Q: A tyrosine lies exposed on a β-strand of the target, among leucine and phenylalanine side chains. The target is a lipocalin-like domain-containing protein from Chitinophagaceae, paired here with a 64-residue minibinder.

The target sequence: MALAVSTIFAFCSKSNDTNNSYSGKWELRITDNGSTGYKEHAEGNGNKFLISDDSLYCFANHKLQYTRAFTLVKDTLRGYGEDRLADKLVSDDDYLSTHFFEVSNNNLTVYTGIPAADGGKAVYVRIN

The starting binder: QNVDKDEYEEVRIDLSNLDDYDYEFDEDSIVFKRKDSDKEVLYSKGEYDKKEGKNYITLWVKKN

Backbone model:
Amino acid sequence: MALAVSTIFAFCSKSNDTNNSYSGKWELRITDNGSTGYKEHAEGNGNKFLISDDSLYCFANHKLQYTRAFTLVKDTLRGYGEDRLADKLVSDDDYLSTHFFEVSNNNLTVYTGIPAADGGKAVYVRIN
Amino acid sequence: QNVDKDEYEEVRIDLSNLDDYDYEFDEDSIVFKRKDSDKEVLYSKGEYDKKEGKNYITLWVKKN
Repeated sequence: MALAVSTIFAFCSKSNDTNNSYSGKWELRITDNGSTGYKEHAEGNGNKFLISDDSLYCFANHKLQYTRAFTLVKDTLRGYGEDRLADKLVSDDDYLSTHFFEVSNNNLTVYTGIPAADGGKAVYVRIN
Repeated sequence: QNVDKDEYEEVRIDLSNLDDYDYEFDEDSIVFKRKDSDKEVLYSKGEYDKKEGKNYITLWVKKN
């Protein structure tokens, strides 16, 4: 997804798409998947996403694991509650292209995989 | 970002081979530092090579 040029003078309300709500630093707090079940993760754990306009940086245990260019497109998220439109990640990395992102109240939820196979959910909180 | 190529050497590194570097988030960017040097290091970009399945990063390392 290219950063849309938002004019500050225009409709810079909360409906403005130029402020990418995903941009920022996010640290893991919850994982819930079929293999490891529900787990909570302490503050300062070092499992993070840094998300810019067109790139994401993934850290595991304080170590940079990958960087990826990406965009987001609306698609139907299925199997995680009610079917609904959500932001699907599009990347040259085929595995990441199975991911959906959802932001609410400074929480970033990442849904992975296909629910019938080995789908999972991770919840991150925005940090400074 | 414009980098003075007379002052900085471009280094392209396989992400799996970052043992010589420390890195951290600083505000809204990732910052790198060589473990055994005080020379300035600037982050340029990351690249994913789908054919090789490898992640590269490009750094600019101060020459002197």

How do the two meet?

A: The structures are computed rather than measured, as is every verdict on whether a change strengthens, weakens or preserves binding. That tyrosine is the target's Y57, and binder I30 rests against it. Binder Y23 and F25 lie on target F59, with F25 also reaching target K25 and L50, while binder L15 covers target L64, Q65 and Y66. On the polar side, binder N55 hydrogen-bonds to target R68 and the T67 backbone, binder Y48 leans on target R68 and D93, and binder K50 forms a salt bridge with target D94.

Q: As a first step, do Y23E, E27D, D28T and Y43F do anything to binding at all?

A: Yes, they are predicted to weaken it. Binder position 23 gives up its aromatic contact with target F59 and puts a glutamate against target L50. Binder T28 gains a hydrogen bond to target D53, while D27 and F43 make no lasting contact. Trading a ring for a charge on a nonpolar patch may be the cost, though the changes aren't separated. The starting design remains the current lead.

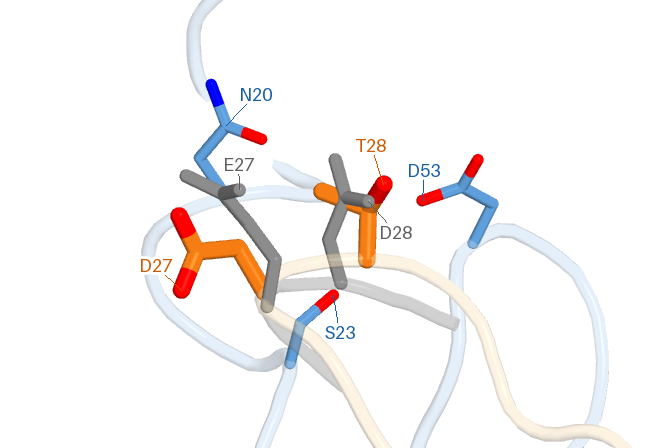
D28T and E27D near target N20, S23 and D53, with the old binder laid onto the new pose, old side chains gray, new ones orange and target residues blue. Each close-up shows one of several predicted models, with close polar atoms joined by dashes; the description keeps to bonds found in a majority of the models.

Q: Would the K50E and N55H variant hurt the binder's grip?

A: Yes, predicted binding falls sharply. No reliable pose emerges, so the new contacts are unknown. Binder K50 pairs with target D94 in the current lead, and a glutamate there could repel it. That effect can't be told apart from replacing binder N55, with its hydrogen bonds.

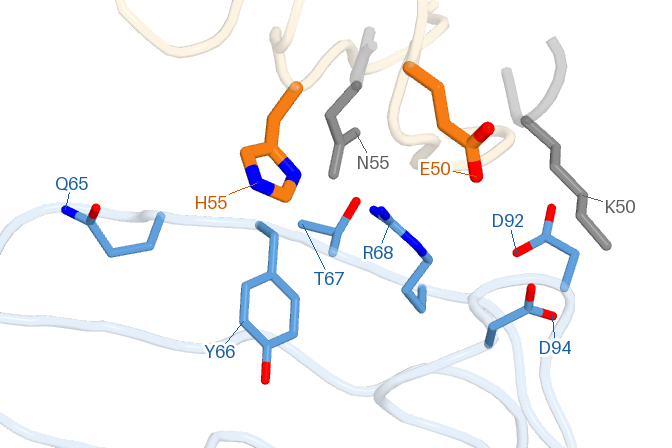
N55H and K50E with target Y66, T67, R68, D92 and D94.

Q: How do D28Q and N55T alter the interaction?

A: It is diminished in the prediction. Binder T55 keeps the hydrogen bond to target R68, but lacks asparagine's contact with target Y66 and its bond to the T67 backbone. Threonine branches close to the main chain and may lack the reach. Binder Q28 settles against target S23, where aspartate only grazes target K25.

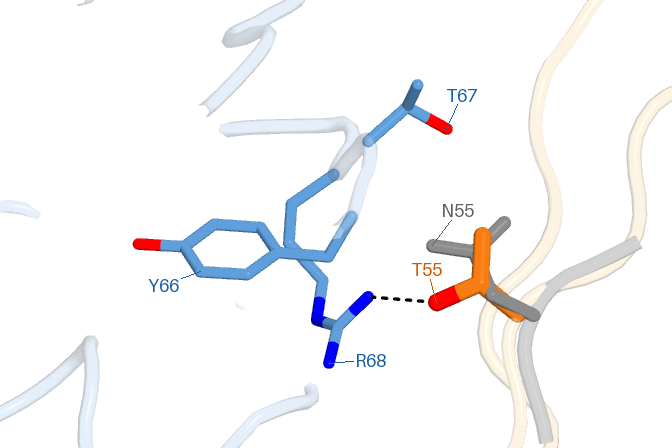
N55T beside target Y66, T67 and R68.

Q: Is binding impaired by L15K, Y23M, E27A and E47L?

A: Yes, it is predicted to be severely impaired, and the binder's placement is uncertain. Both glutamates are marginal to the starting interface, whereas binder L15 covers target L64 through Y66 and binder Y23 meets target F59. Adding a charge at one packing site and removing a ring at the other could explain the loss.

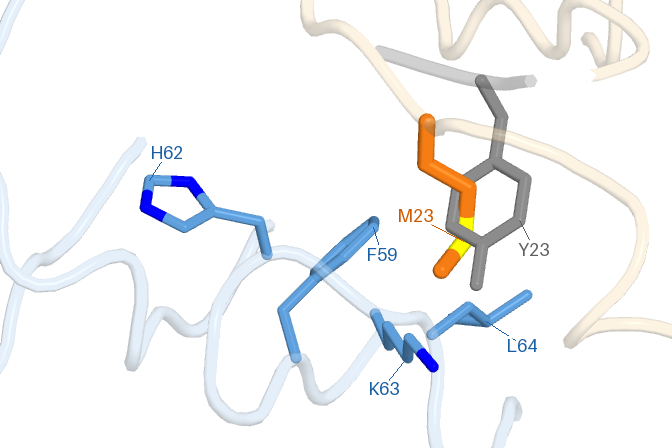
Y23M with target F59, H62, K63 and L64.

Q: Tell me plainly whether D28M with K50Q helps or harms.

A: It harms predicted binding greatly, leaving no trustworthy pose. Neutral glutamine can't reproduce binder K50's salt bridge to target D94. Both variants lacking that lysine fare badly, which suggests it matters in the starting arrangement, but each carries another change too.

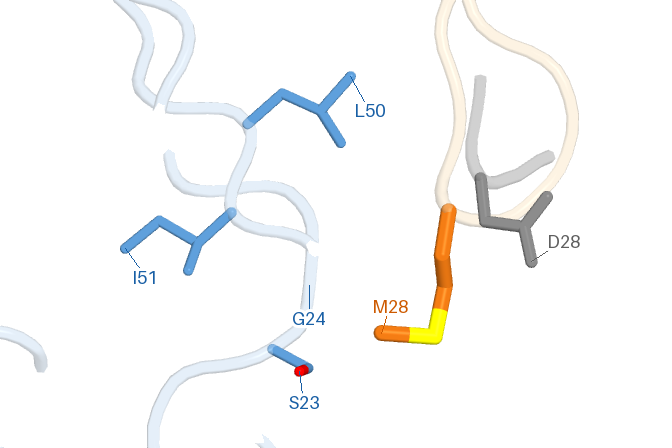
D28M near target S23, G24, L50 and I51.

Q: Hypothetically, would D28Q and E47N make the binder worse or better?

A: Worse, by the prediction, with no dependable pose. Binder D28 only brushes target K25, and binder E47 only brushes target T67, so the contacts don't explain this result. The starting design is still the current lead.

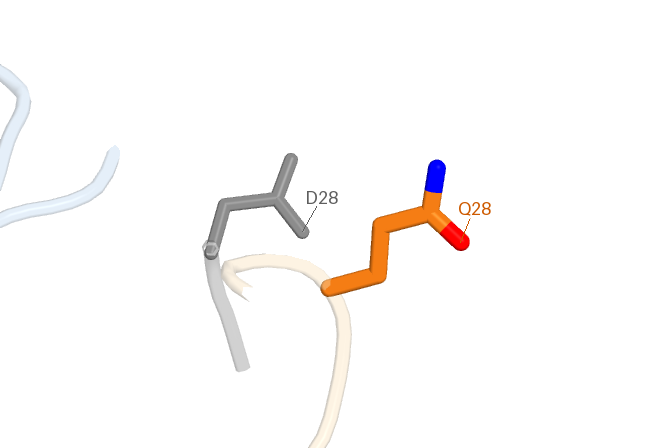
D28Q, with the variant laid onto the earlier design's pose and no target residue close enough to draw.

Q: Do S29T and I30M have any effect on binding?

A: Yes, they strengthen predicted binding by a large margin. Where binder I30 touches only target Y57, M30 lies across target G24, L50, I51, S52 and Y57, and its backbone hydrogen-bonds to Y57. Methionine is longer, unbranched and flexible, which plausibly lets it follow the sheet's surface. Binder position 29 has no stable contact before or after, so M30 is the likelier contributor, though it isn't tested alone.

The pose also shifts. Binder E27 gains contact with target L50, while binder K50 loses its salt bridge, Y48 its packing against target R68, and N55 its bond to the target's T67 backbone. Both changes carry forward into the current lead.

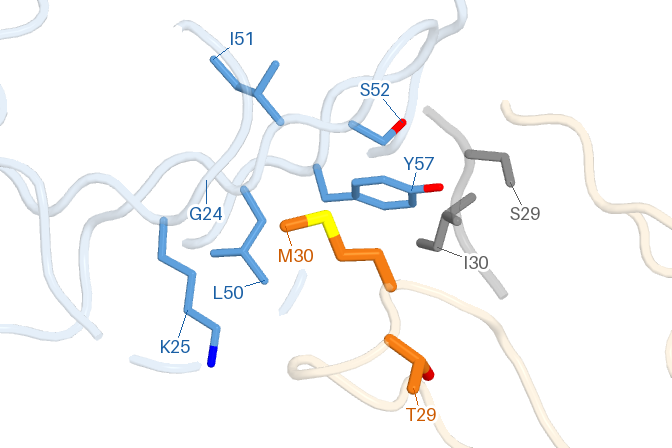
I30M and S29T with target G24, L50, I51, S52 and Y57, the old binder laid onto the new pose.

Q: Would E27M and E47A hurt that design's grip?

A: Yes, they are expected to weaken binding. In the shifted pose, binder E27 lies along target L50 and F59 and forms a salt bridge with target K48. M27 touches the same residues but has no charge to pair, a plausible reason for the decline. Binder position 47 stays at the fringe either way.

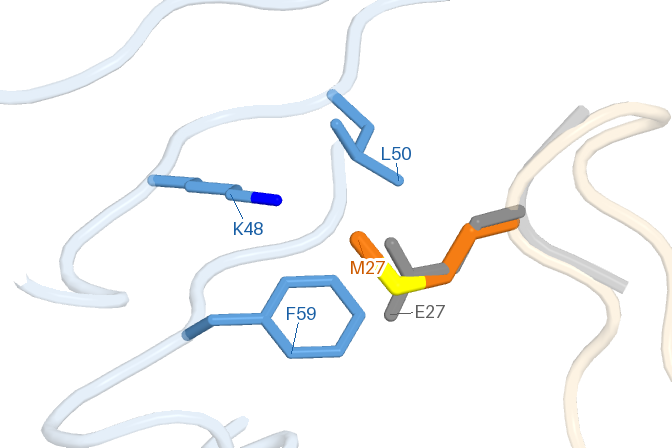
E27M with target K48, L50 and F59.

Q: What do E27Y, Y43I, K45I and Y48F do to the interaction?

A: The modelled interaction is greatly diminished, and no pose is convincing. Tyrosine can't supply binder E27's salt bridge to target K48, which fits the previous step. The other replaced residues touch the target lightly at most, so the contacts don't account for the larger drop.

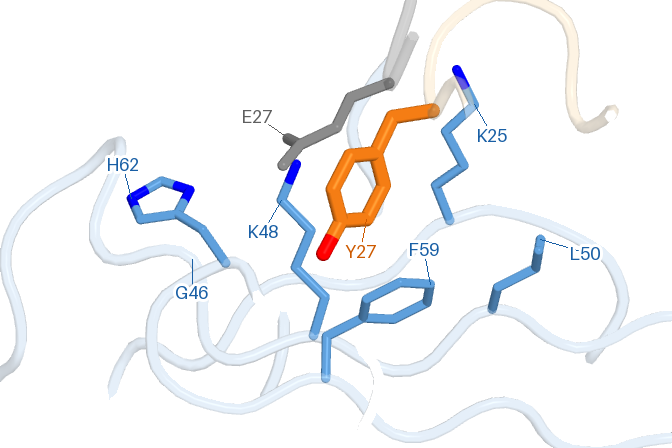
E27Y among target K25, K48, L50 and F59.

Q: Do Q1V, D28E, M30Q and K45R impair binding?

A: Yes, computed binding is impaired. Binder Q30 touches target L50 and hydrogen-bonds to target S52, but loses the rest of methionine's footprint, and the pose moves. Glutamine is about as long as methionine, so nonpolar character may matter as well as reach. Binder E28 keeps the salt bridge that D28 now makes with target K25, binder R45 meets target A69, and position 1 stays out of the interface.

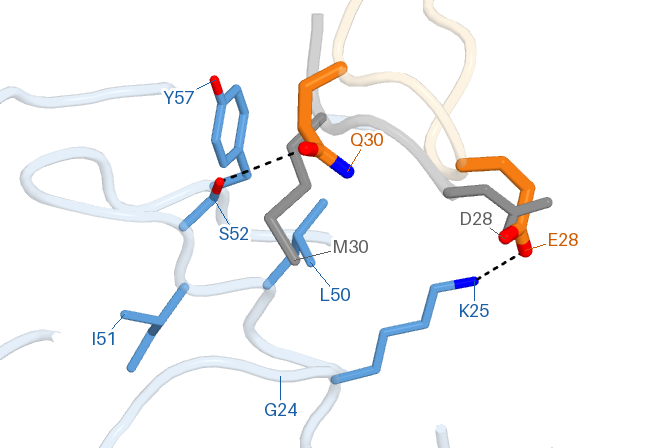
M30Q and D28E with target K25, L50, S52 and Y57.

Q: Plainly, do M30Y, F32H, K45Y and Y48E help or harm?

A: They do serious harm to predicted binding, and the binder can't be placed with confidence. A rigid tyrosine may not fit where binder M30 does, and histidine is more polar than binder F32, which rests on target L64 and T67. The changes at the peripheral K45 and Y48 could contribute too.

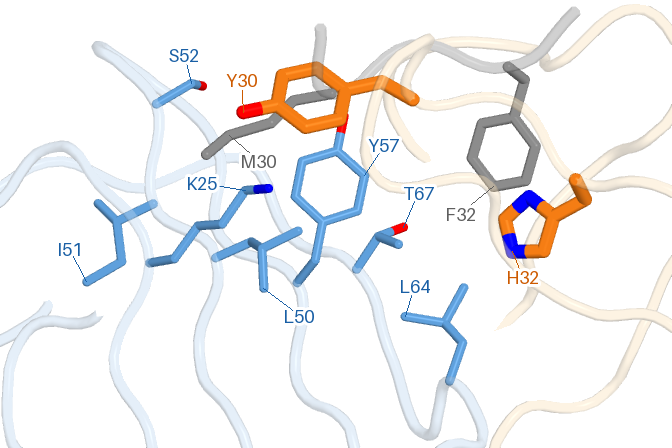
M30Y and F32H with target L50, S52, Y57, L64 and T67.

Q: Would Y43V and Y48V make for a worse binder or a better one?

A: A worse one, as modelled. Binder V48 gains contact with target R68, which tyrosine only skims, and position 43 remains unengaged. Binder N55 gains a hydrogen bond to the target's Q65 backbone, but the backbone of binder M30 loses its bond to target Y57. The cost may therefore be indirect, through how the binder sits.

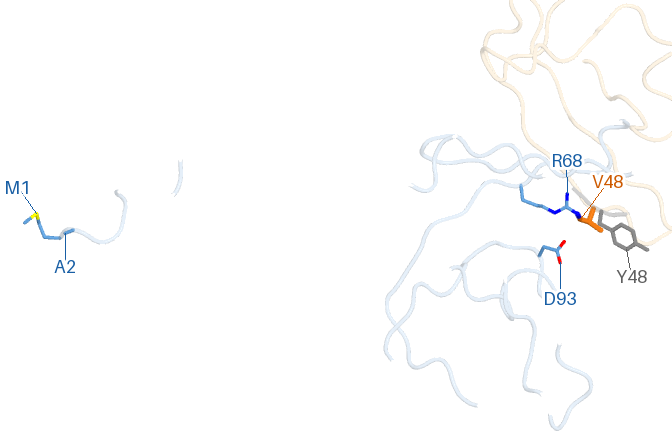
Y48V near target R68 and D93.

Q: Do F25I and D28L make any difference?

A: Yes, predicted binding is far weaker, and the binder adopts another pose. Binder F25 spans target Y57, F59 and L64, whereas I25 reaches only F59. Binder L28 loses the salt bridge to target K25 and finds no steady partner. The broad ring, the charge or both may be needed to hold this arrangement.

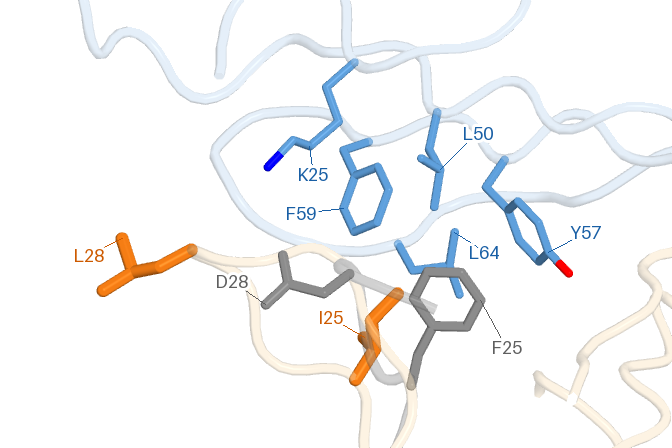
F25I and D28L with target K25, L50, Y57, F59 and L64.

Q: Would L15H, Y43F, G46T and N55F loosen the grip?

A: Yes, a much weaker grip is predicted, with the pose unresolved. Binder L15 and N55 both lean on target Y66 in the current lead. Histidine makes the first more polar, and phenylalanine's side chain can't replace the second's hydrogen bond to target R68. Adding a side chain at binder G46 might also crowd the interface.

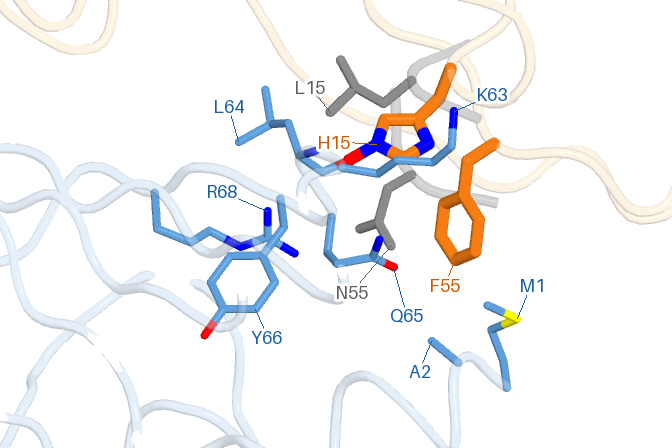
L15H and N55F with target L64, Q65, Y66 and R68.

Q: How is the interaction altered by M30D and Y43L?

A: It is predicted to diminish. Binder D30 forms a salt bridge with target K25, but binder D28 loses its own, and only target L50 remains of methionine's packing partners. Binder L43 reaches target Y57, while binder F25 slips off target L64. As with glutamine, a polar group seems a poor exchange for methionine's coverage.

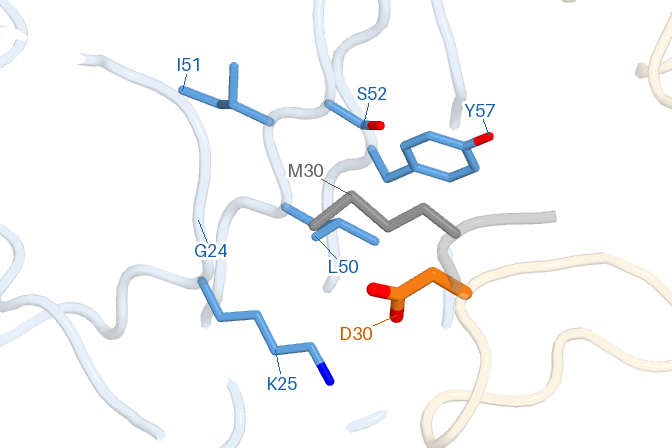
M30D with target K25, L50, I51, S52 and Y57.

Q: Is binding impaired by L15Q, F25V, Y43F and N55A?

A: Yes, heavily, according to the prediction, which offers no reliable pose. Valine is much smaller than binder F25, glutamine is more polar than L15, and alanine lacks the amide N55 offers target R68. Weakening several contacts at once probably adds up. The current lead still carries only S29T and I30M.

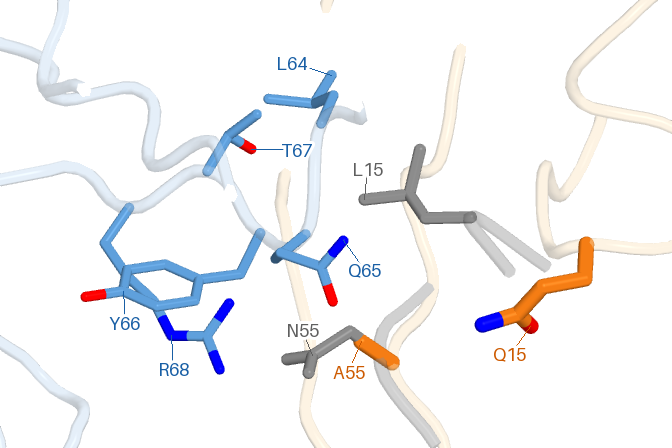
N55A and L15Q near target L64 through R68, with the variant laid onto the earlier design's pose.

Q: Tell me whether Y43K with N55H helps or harms.

A: It helps predicted binding, and both changes join the current lead. Unlike Y43, binder K43 engages the target, lying against its Y57 and hydrogen-bonding to its S55. Binder H55 preserves asparagine's contact with target Y66 and its bond to R68, as suits a ring that can also hydrogen-bond. Binder K45 gains a salt bridge with target D92, and binder Y48 meets target Y95.

Neither change can take sole credit. N55H also appears in the much weaker predicted variant with K50E, so that loss may reflect the charge reversal or the earlier pose.

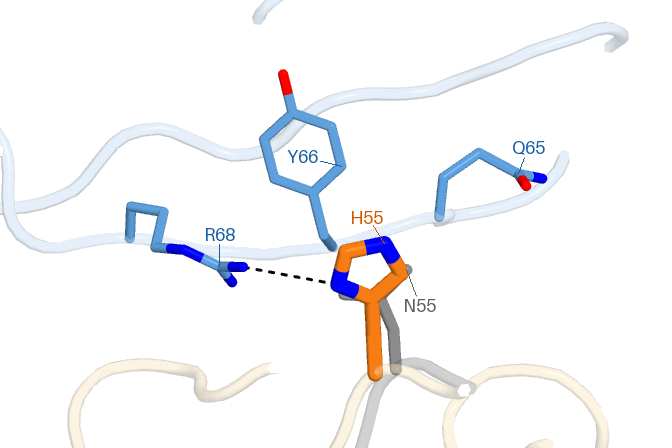
N55H beside target Q65, Y66 and R68.

Q: Would R34N, E52T, I57V and N64D make binding worse or better?

A: Better, in the prediction, and all are kept. Binder V57 rests on target T67 just as isoleucine does, and the other changed positions have no steady contact before or after. Binder M30 regains packing against target Y57, lost in the previous step, while binder K43 lets go of target S55 and Y57. These contacts don't clearly explain the gain.

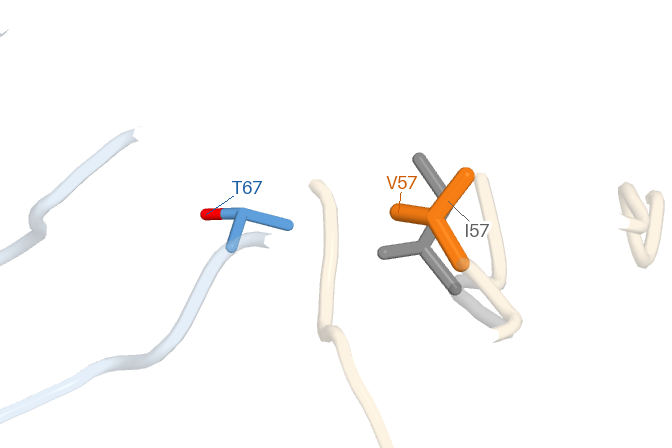
I57V beside target T67.

Q: Which design comes out best overall?

A: That one, with predicted binding far better than the start's. It carries S29T, I30M, R34N, Y43K, E52T, N55H, I57V and N64D, and its interface is modelled with confidence.

Its sequence: QNVDKDEYEEVRIDLSNLDDYDYEFDEDTMVFKNKDSDKEVLKSKGEYDKKTGKHYVTLWVKKD

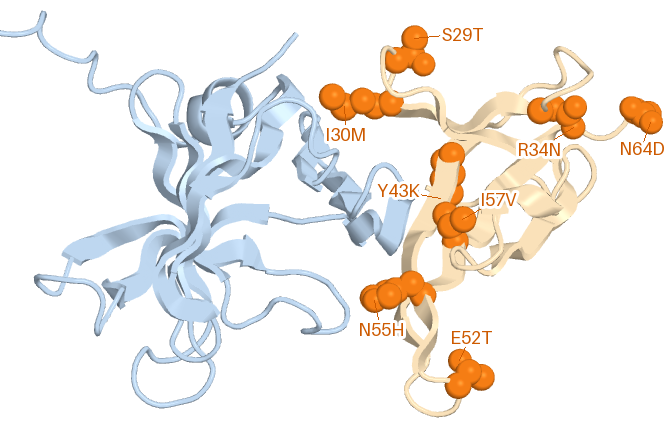
The whole final complex, with the target pale blue, the binder pale orange and side chains that differ from the start as orange spheres.

Q: So what does this target want from a binder?

A: The predictions favor nonpolar coverage of its exposed sheet. That means a flexible methionine at binder position 30, across target L50, I51, S52 and Y57, and an aromatic ring at binder position 25, over target Y57, F59 and L64. Binder F32, L15 and V57 extend the coverage to target L64, Y66 and T67 respectively, and binder Y48 meets target Y95.

Around that core, they favor acidic residues at binder positions 27 and 28, paired with target K48 and K25. Binder position 55 suits a side chain that both packs and hydrogen-bonds, as histidine does among target Y66, R68 and Y95.

They disfavor polar or bulky aromatic residues at binder position 30, smaller branched ones at 25, polar ones at 15, and loss of the charges at 27 and 28 or the hydrogen bonding at 55. Since every step combines changes, each of these preferences is an inference.